The target is the RNA-binding S4 domain-containing protein from Acetobacteraceae: MSDYQRLDQWLYYARVAKTRSLCAAIVSKGRIRINRQVTDKPHAKLRVGDVLTLPLRPQEPIRVWRIAELGCRRGPAAEASQLYEIIQEE

The starting antibody Fv, numbered sequentially along each of its heavy (HC) and light (LC) chains, is: VH: EVQLVQSGAEVKKPGESLKISCKGSGYTFTSYDIGWVRQMPGKGLEWMGLINPDFSFARYSPSFQGQVTISADKSITTAYLQWSSLKASDTAMYYCARVPRGGRSVIYDLWGQGTLVTVSS VL: DIVMTQTPLSSPVTLGQPASISCRSSQSVLSNDGKNYLSWLQQRPGQPPRLLIYEASNRASGVPDRFSGSGAGTDFTLKISRVEAEDVGVYYCMQSDYLPDTFGGGTKVEIK

Modelled complex:
Amino acid sequence: MSDYQRLDQWLYYARVAKTRSLCAAIVSKGRIRINRQVTDKPHAKLRVGDVLTLPLRPQEPIRVWRIAELGCRRGPAAEASQLYEIIQEE
Amino acid sequence: EVQLVQSGAEVKKPGESLKISCKGSGYTFTSYDIGWVRQMPGKGLEWMGLINPDFSFARYSPSFQGQVTISADKSITTAYLQWSSLKASDTAMYYCARVPRGGRSVIYDLWGQGTLVTVSS
Amino acid sequence: DIVMTQTPLSSPVTLGQPASISCRSSQSVLSNDGKNYLSWLQQRPGQPPRLLIYEASNRASGVPDRFSGSGAGTDFTLKISRVEAEDVGVYYCMQSDYLPDTFGGGTKVEIK
């Protein structure tokens, strides 16, 4: 039924951070872009096909992911990696 | 008391629709995903997919994607497996099982009694 | 998909004797968290599957200590130290490290 997921929840299922609260904190600092737009809302809606840019810290590598699936749970690392595709720029 | 109770056996003809159910009781339903497993007559177990009942998000095995619909109604603590058009090859026993949500174990710790679906002309 | 291969297909045993079942995965099911996402299920005749072992070696609640699991990575073993009449059934390994979750083909344990 639902075609979106809360950004903080999806980040938690994708194992971006160890807890949902940490994922929400990352979002609140304005370090995440959805489809090139910065968001600071942990409840922002994320959909399959969206392009996520994380994190925007100067000392950390920028990761650009396409959302492949919405998550059902926080599973093992291999399962979590199935939620996204790493975008390669050519 | 903690249990998954599935709907009764079904005898159907090819082309008919069917929705079978899996009702959880005695535990916090929304703390678990529900998975569906097929067992064809005399064969082993096949994972079909699972659903998070809180958000109604389902993940499917590639073999079953587009062949069935997995859904849930958390207000009555029930998950469903549904076909729009049954085939004779859908004849099988279907089990539901729950999986704890969260970052610990991915285990199927409680199973329903099974629903036998027979599809024949 | 991770292919799970069980041997033997059938294991006839004398009551009170041990049984040993092997499961091999086509890829490691050892996750970065140090856990092997490998379960063993028992299916008695006419009954649904029942969880016996999770994370390769942990017995589920209510499972007798004659059942033990071992192994890591790609090679796993379920042992029944002394087979009882109620142990007759089909045993499946299952990986849950990478979707889709997949099962072994099953091993039938029977009394000879």

Every structure here is predicted, and every verdict on binding is computed from those structures rather than measured.

What does LC Tyr37→Phe do to a ring that rests against the target's Pro76? The mutant ranks about level with the starting design, which remains the template for further mutations. Phenylalanine keeps the proline contact, and HC Val106 picks up one with the target's Arg73. The tyrosine hydroxyl seems to contribute little.

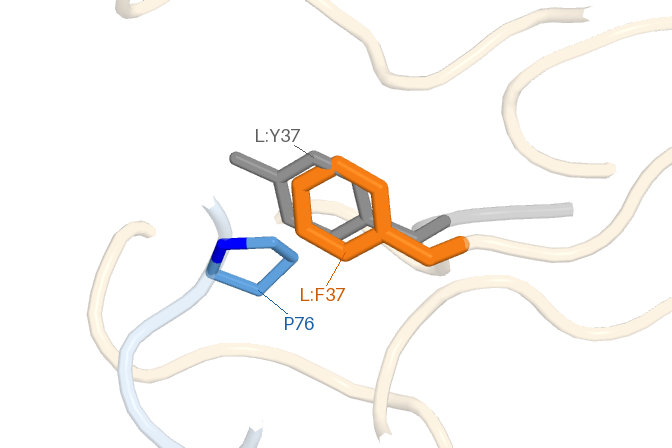
LC Tyr37→Phe is shown beside Pro76, with the old side chain gray, the new one orange and the target blue. Throughout, dashed lines are the polar contacts of just the one model drawn; the text counts only contacts that most of the models share.

How does HC Phe57→Ile fare, given that this CDR-H2 ring lies against the target's Ser2, Leu70 and Cys72? It comes out ahead in the prediction and becomes the template. Isoleucine retains Leu70 and Cys72 while trading Ser2 for Gln5. A compact, branched hydrophobic side chain probably fits this patch better than a broad ring.

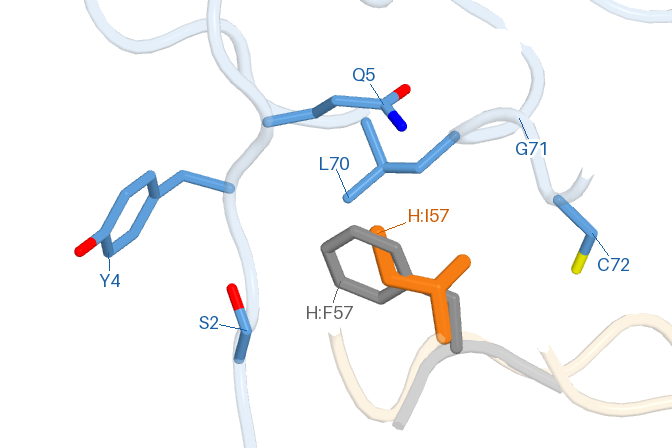
HC Phe57→Ile is shown with target residues including Ser2, Gln5, Leu70 and Cys72.

HC Gly103, in CDR-H3, only grazes the target's Tyr12 and Arg74, so what follows from Gly103→Asp? The ranking hardly moves, and the template keeps glycine. Aspartate forms salt bridges with the target's Arg15 and Arg74 and leans on the latter. These contacts look attractive, but a cost in loop strain or lost hydration may offset them.

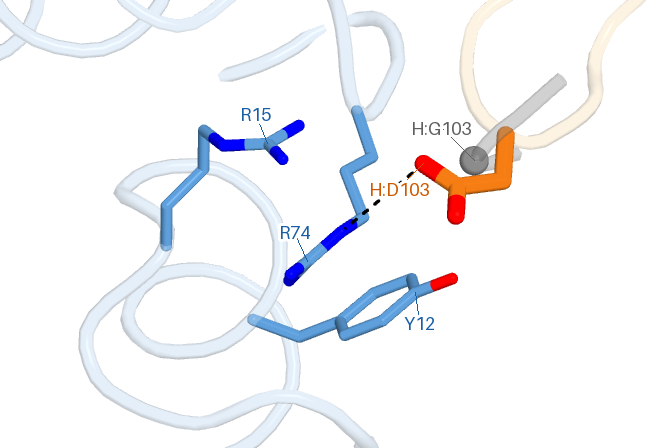
HC Gly103→Asp appears with the target's Tyr12, Arg15 and Arg74.

What happens when HC Asp33→Ser shortens a CDR-H1 side chain that touches the target's Cys72? The calculation strongly disfavors the mutant. No reliable binding pose emerges, so serine's contacts cannot be read. Aspartate's charge may matter here, perhaps because the target's Arg73 lies nearby.

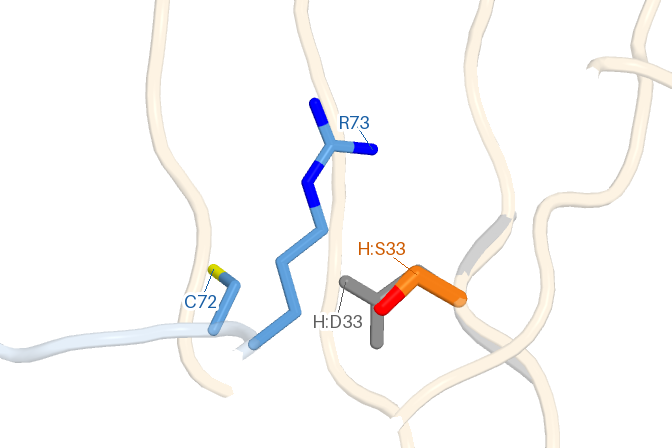
HC Asp33→Ser is laid onto the template's pose beside the target's Cys72 and Arg73.

HC Asn52 sits against the target's Cys72 and hydrogen-bonds to its backbone; where does Asn52→Ile rank? It ranks far worse than the template, and the prediction cannot place the antibody with confidence. An isoleucine side chain cannot make that hydrogen bond, a plausible cause of the decline.

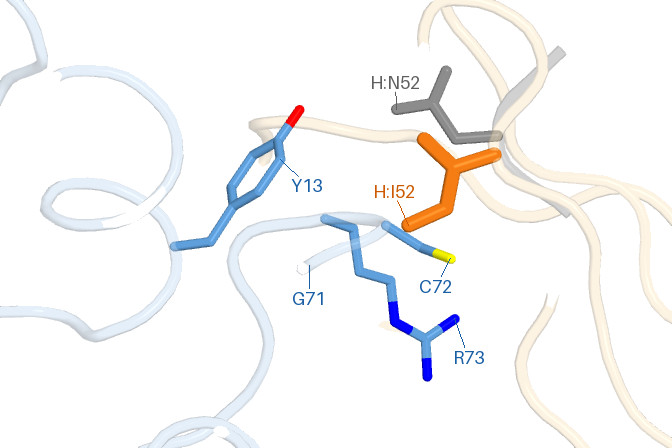
HC Asn52→Ile is overlaid on the template's pose near the target's Tyr13, Gly71, Cys72 and Arg73.

What comes of adding a hydroxyl, through HC Phe55→Tyr, to a CDR-H2 ring that contacts the target's Gln9? The calculation has no clear preference, so phenylalanine stays. Tyrosine only brushes the target's Ser2, Gln9 and Arg20, and its hydroxyl apparently finds no firm partner.

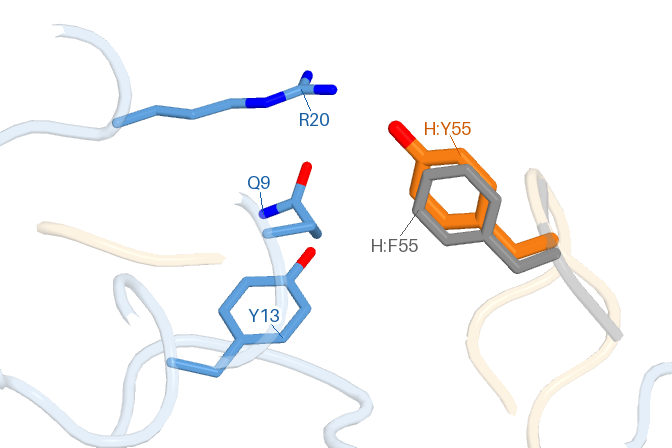
HC Phe55→Tyr is drawn with the target's Gln9, Tyr13 and Arg20.

How does HC Asn52→Val, a smaller replacement than isoleucine, compare with the asparagine bonded to the target's Cys72 backbone? This mutant comes out far behind in the prediction, with no dependable pose. Valine and isoleucine are both nonpolar and branch close to the backbone, which suggests that polarity or shape matters more here than size.

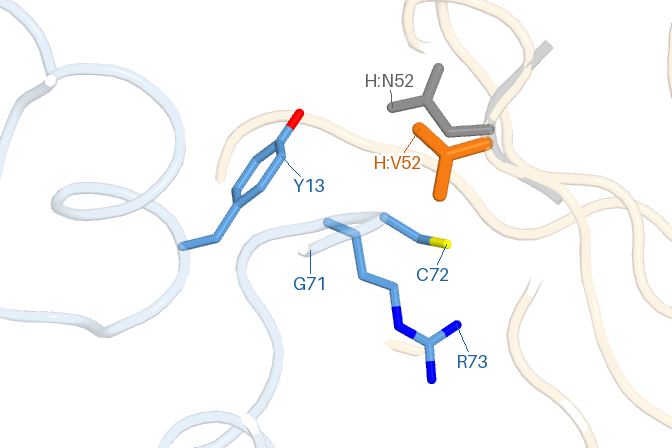
HC Asn52→Val is placed on the template's pose with the target's Tyr13, Gly71, Cys72 and Arg73.

HC Val99 makes only glancing contact with the target's Arg73, so what does the negative charge of Val99→Glu bring? The mutant ranks far worse and is set aside. Its placement is too uncertain to reveal contacts. One possibility is that glutamate buries a charge at the base of CDR-H3 without reaching a good salt-bridge geometry.

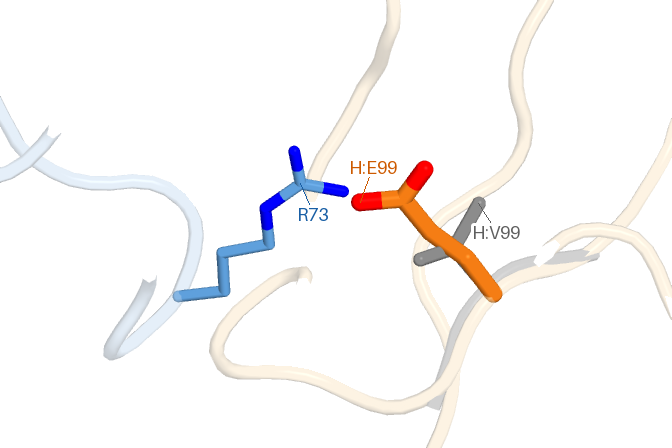
HC Val99→Glu is laid onto the template's pose next to the target's Arg73.

What if LC Tyr37→Trp enlarges the CDR-L1 ring that meets the target's Pro76? The mutation is heavily disfavored by the calculation, and no trustworthy arrangement of the complex results. Since phenylalanine is tolerated, the likely difficulty is the bulk of tryptophan's double ring.

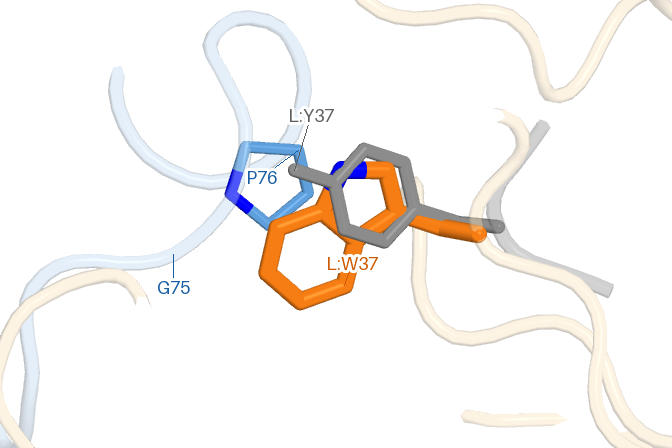
LC Tyr37→Trp is shown with the target's Gly75 and Pro76.

HC Asp33→Asn keeps the approximate shape of the residue against the target's Cys72 but removes its charge; does that matter? The mutant falls far behind the template and yields no convincing pose. With both serine and asparagine disfavored, the carboxylate itself appears important, although the Cys72 contact alone does not explain why.

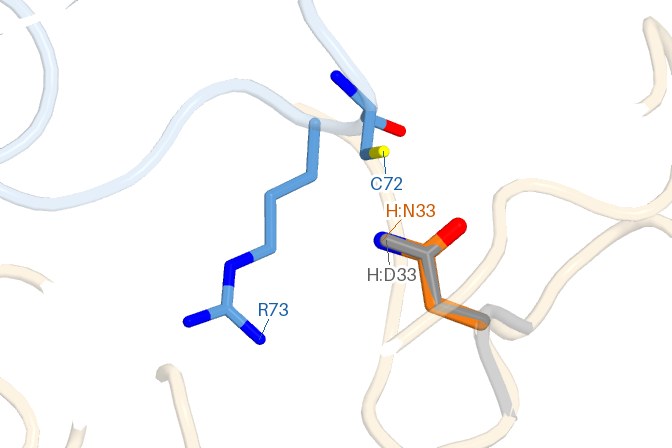
HC Asp33→Asn is superimposed on the template's pose by the target's Cys72 and Arg73.

What is the effect of HC Phe55→Asp, which swaps the ring lying on the target's Gln9 for a short acid? It ranks far worse, leaving the template unchanged. The prediction settles on no reliable complex. Aspartate may give up the ring's packing while being too short to reach polar partners in return.

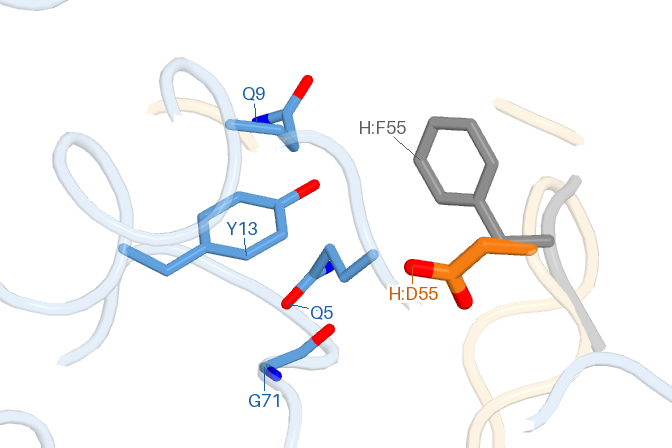
HC Phe55→Asp is set on the template's pose among the target's Gln5, Gln9, Tyr13 and Gly71.

HC Arg104 has no lasting contact with the target, so does Arg104→Gly make a difference? The calculation favors it, and this mutant becomes the template. Glycine makes no consistent contact either, so contacts do not explain the gain. It may let CDR-H3 bend more freely, or remove a positive charge facing an arginine-rich surface.

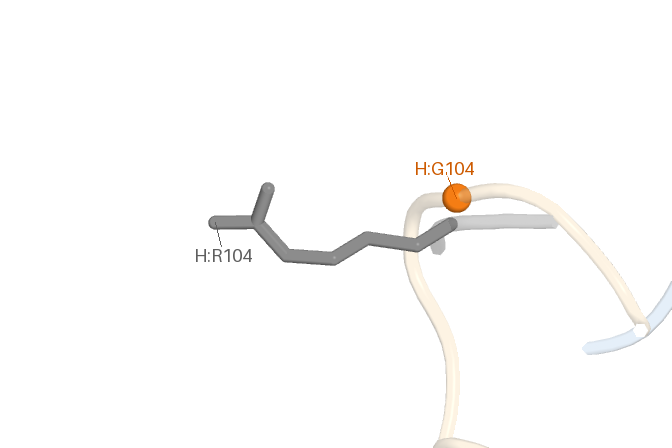
HC Arg104→Gly is shown with no target residue near enough to draw.

With glycine now next door, how does HC Gly103→Asp fare at the position that skims the target's Tyr12 and Arg74? This time it ranks better and is carried forward. Aspartate again forms salt bridges with the target's Arg15 and Arg74. In addition, HC Gly104 gains a backbone-to-backbone hydrogen bond with Arg74, and HC Val106 meets the target's Arg73. Only position 104 distinguishes this mutant from the earlier aspartate mutant, so the benefit depends on that neighbor, perhaps because glycine lets the loop settle against the target.

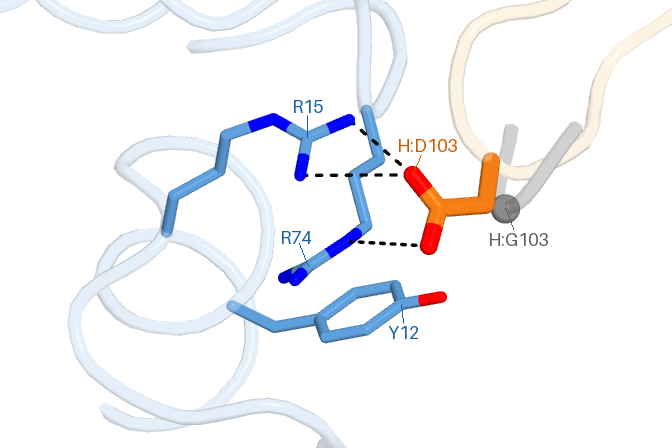
HC Gly103→Asp is drawn among the target's Tyr12, Arg15 and Arg74.

In this template HC Phe55 lightly touches the target's Ser2, Gln9 and Tyr13; what does Phe55→Glu do? The mutant comes out ahead and takes over as the template. Glutamate hydrogen-bonds to the target's Gln5 and Tyr13. HC Asn52 also gains a hydrogen bond to Tyr13, while the backbone of HC Ser56 bonds to that of the target's Ser2. Glutamate's extra methylene may provide reach that aspartate lacks, though the two acids are tested on different templates.

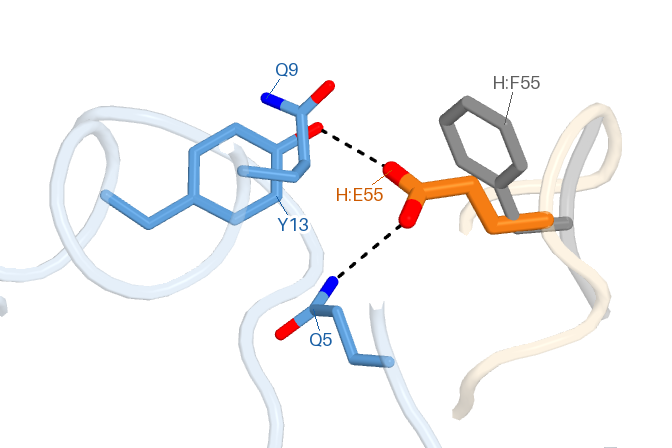
HC Phe55→Glu appears beside the target's Gln5, Gln9 and Tyr13.

What changes when HC Ile57→Val trims the side chain now resting on the target's Gln5 and Leu70? The two designs rank about the same, and isoleucine is retained. Valine keeps Leu70 and touches Cys72 in place of Gln5. Either branched side chain seems adequate, suggesting that the Gln5 contact is dispensable at this position.

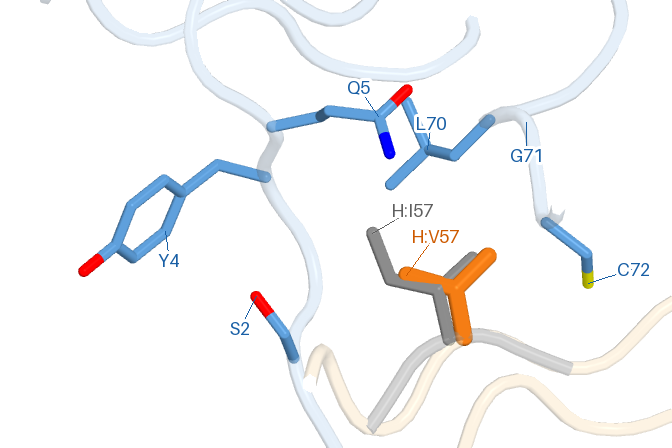
HC Ile57→Val is shown with target residues including Gln5, Leu70 and Cys72.

The best design overall carries HC Phe55→Glu/Phe57→Ile/Gly103→Asp/Arg104→Gly and an unchanged LC. It ranks far better than the start, and its interface is predicted with confidence.

Its sequence is: VH: EVQLVQSGAEVKKPGESLKISCKGSGYTFTSYDIGWVRQMPGKGLEWMGLINPDESIARYSPSFQGQVTISADKSITTAYLQWSSLKASDTAMYYCARVPRGDGSVIYDLWGQGTLVTVSS VL: DIVMTQTPLSSPVTLGQPASISCRSSQSVLSNDGKNYLSWLQQRPGQPPRLLIYEASNRASGVPDRFSGSGAGTDFTLKISRVEAEDVGVYYCMQSDYLPDTFGGGTKVEIK

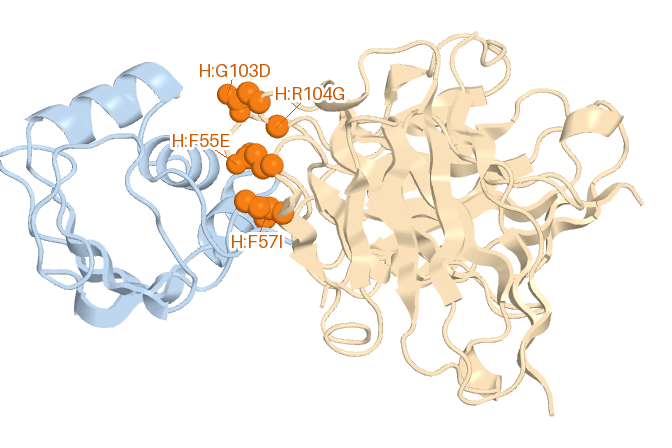
The whole final complex is shown with the target pale blue, the binder pale orange and side chains that differ from the start as orange spheres.

The predictions favor a binder that follows the target's loop from Glu69 to Pro76 and engages the helices beside it. In CDR-H2, that means asparagine at HC 52 for the target's Cys72 backbone, glutamate at HC 55 for its Gln5 and Tyr13, and isoleucine or valine at HC 57 for its Leu70. In CDR-H3, aspartate at HC 103 suits the target's Arg15 and Arg74 when paired with glycine at HC 104. A single aromatic ring at LC 37 suits the target's Pro76.

Other modelled contacts are untested by mutation. HC Arg59 forms a salt bridge with the target's Glu69, and HC Leu50, Arg101 and Val106 lie against its Arg73. LC Asp97, Tyr98 and Leu99 meet the target's helix at Ala78, Glu79 and Gln82 through packing and backbone hydrogen bonds.

The calculation disfavors neutral replacements for HC Asp33, branched nonpolar residues at HC 52, a short acid at HC 55, glutamate in place of HC Val99 and tryptophan at LC 37. Although this surface is rich in arginine, an added acid is favored only where its reach and the surrounding backbone appear to suit the site.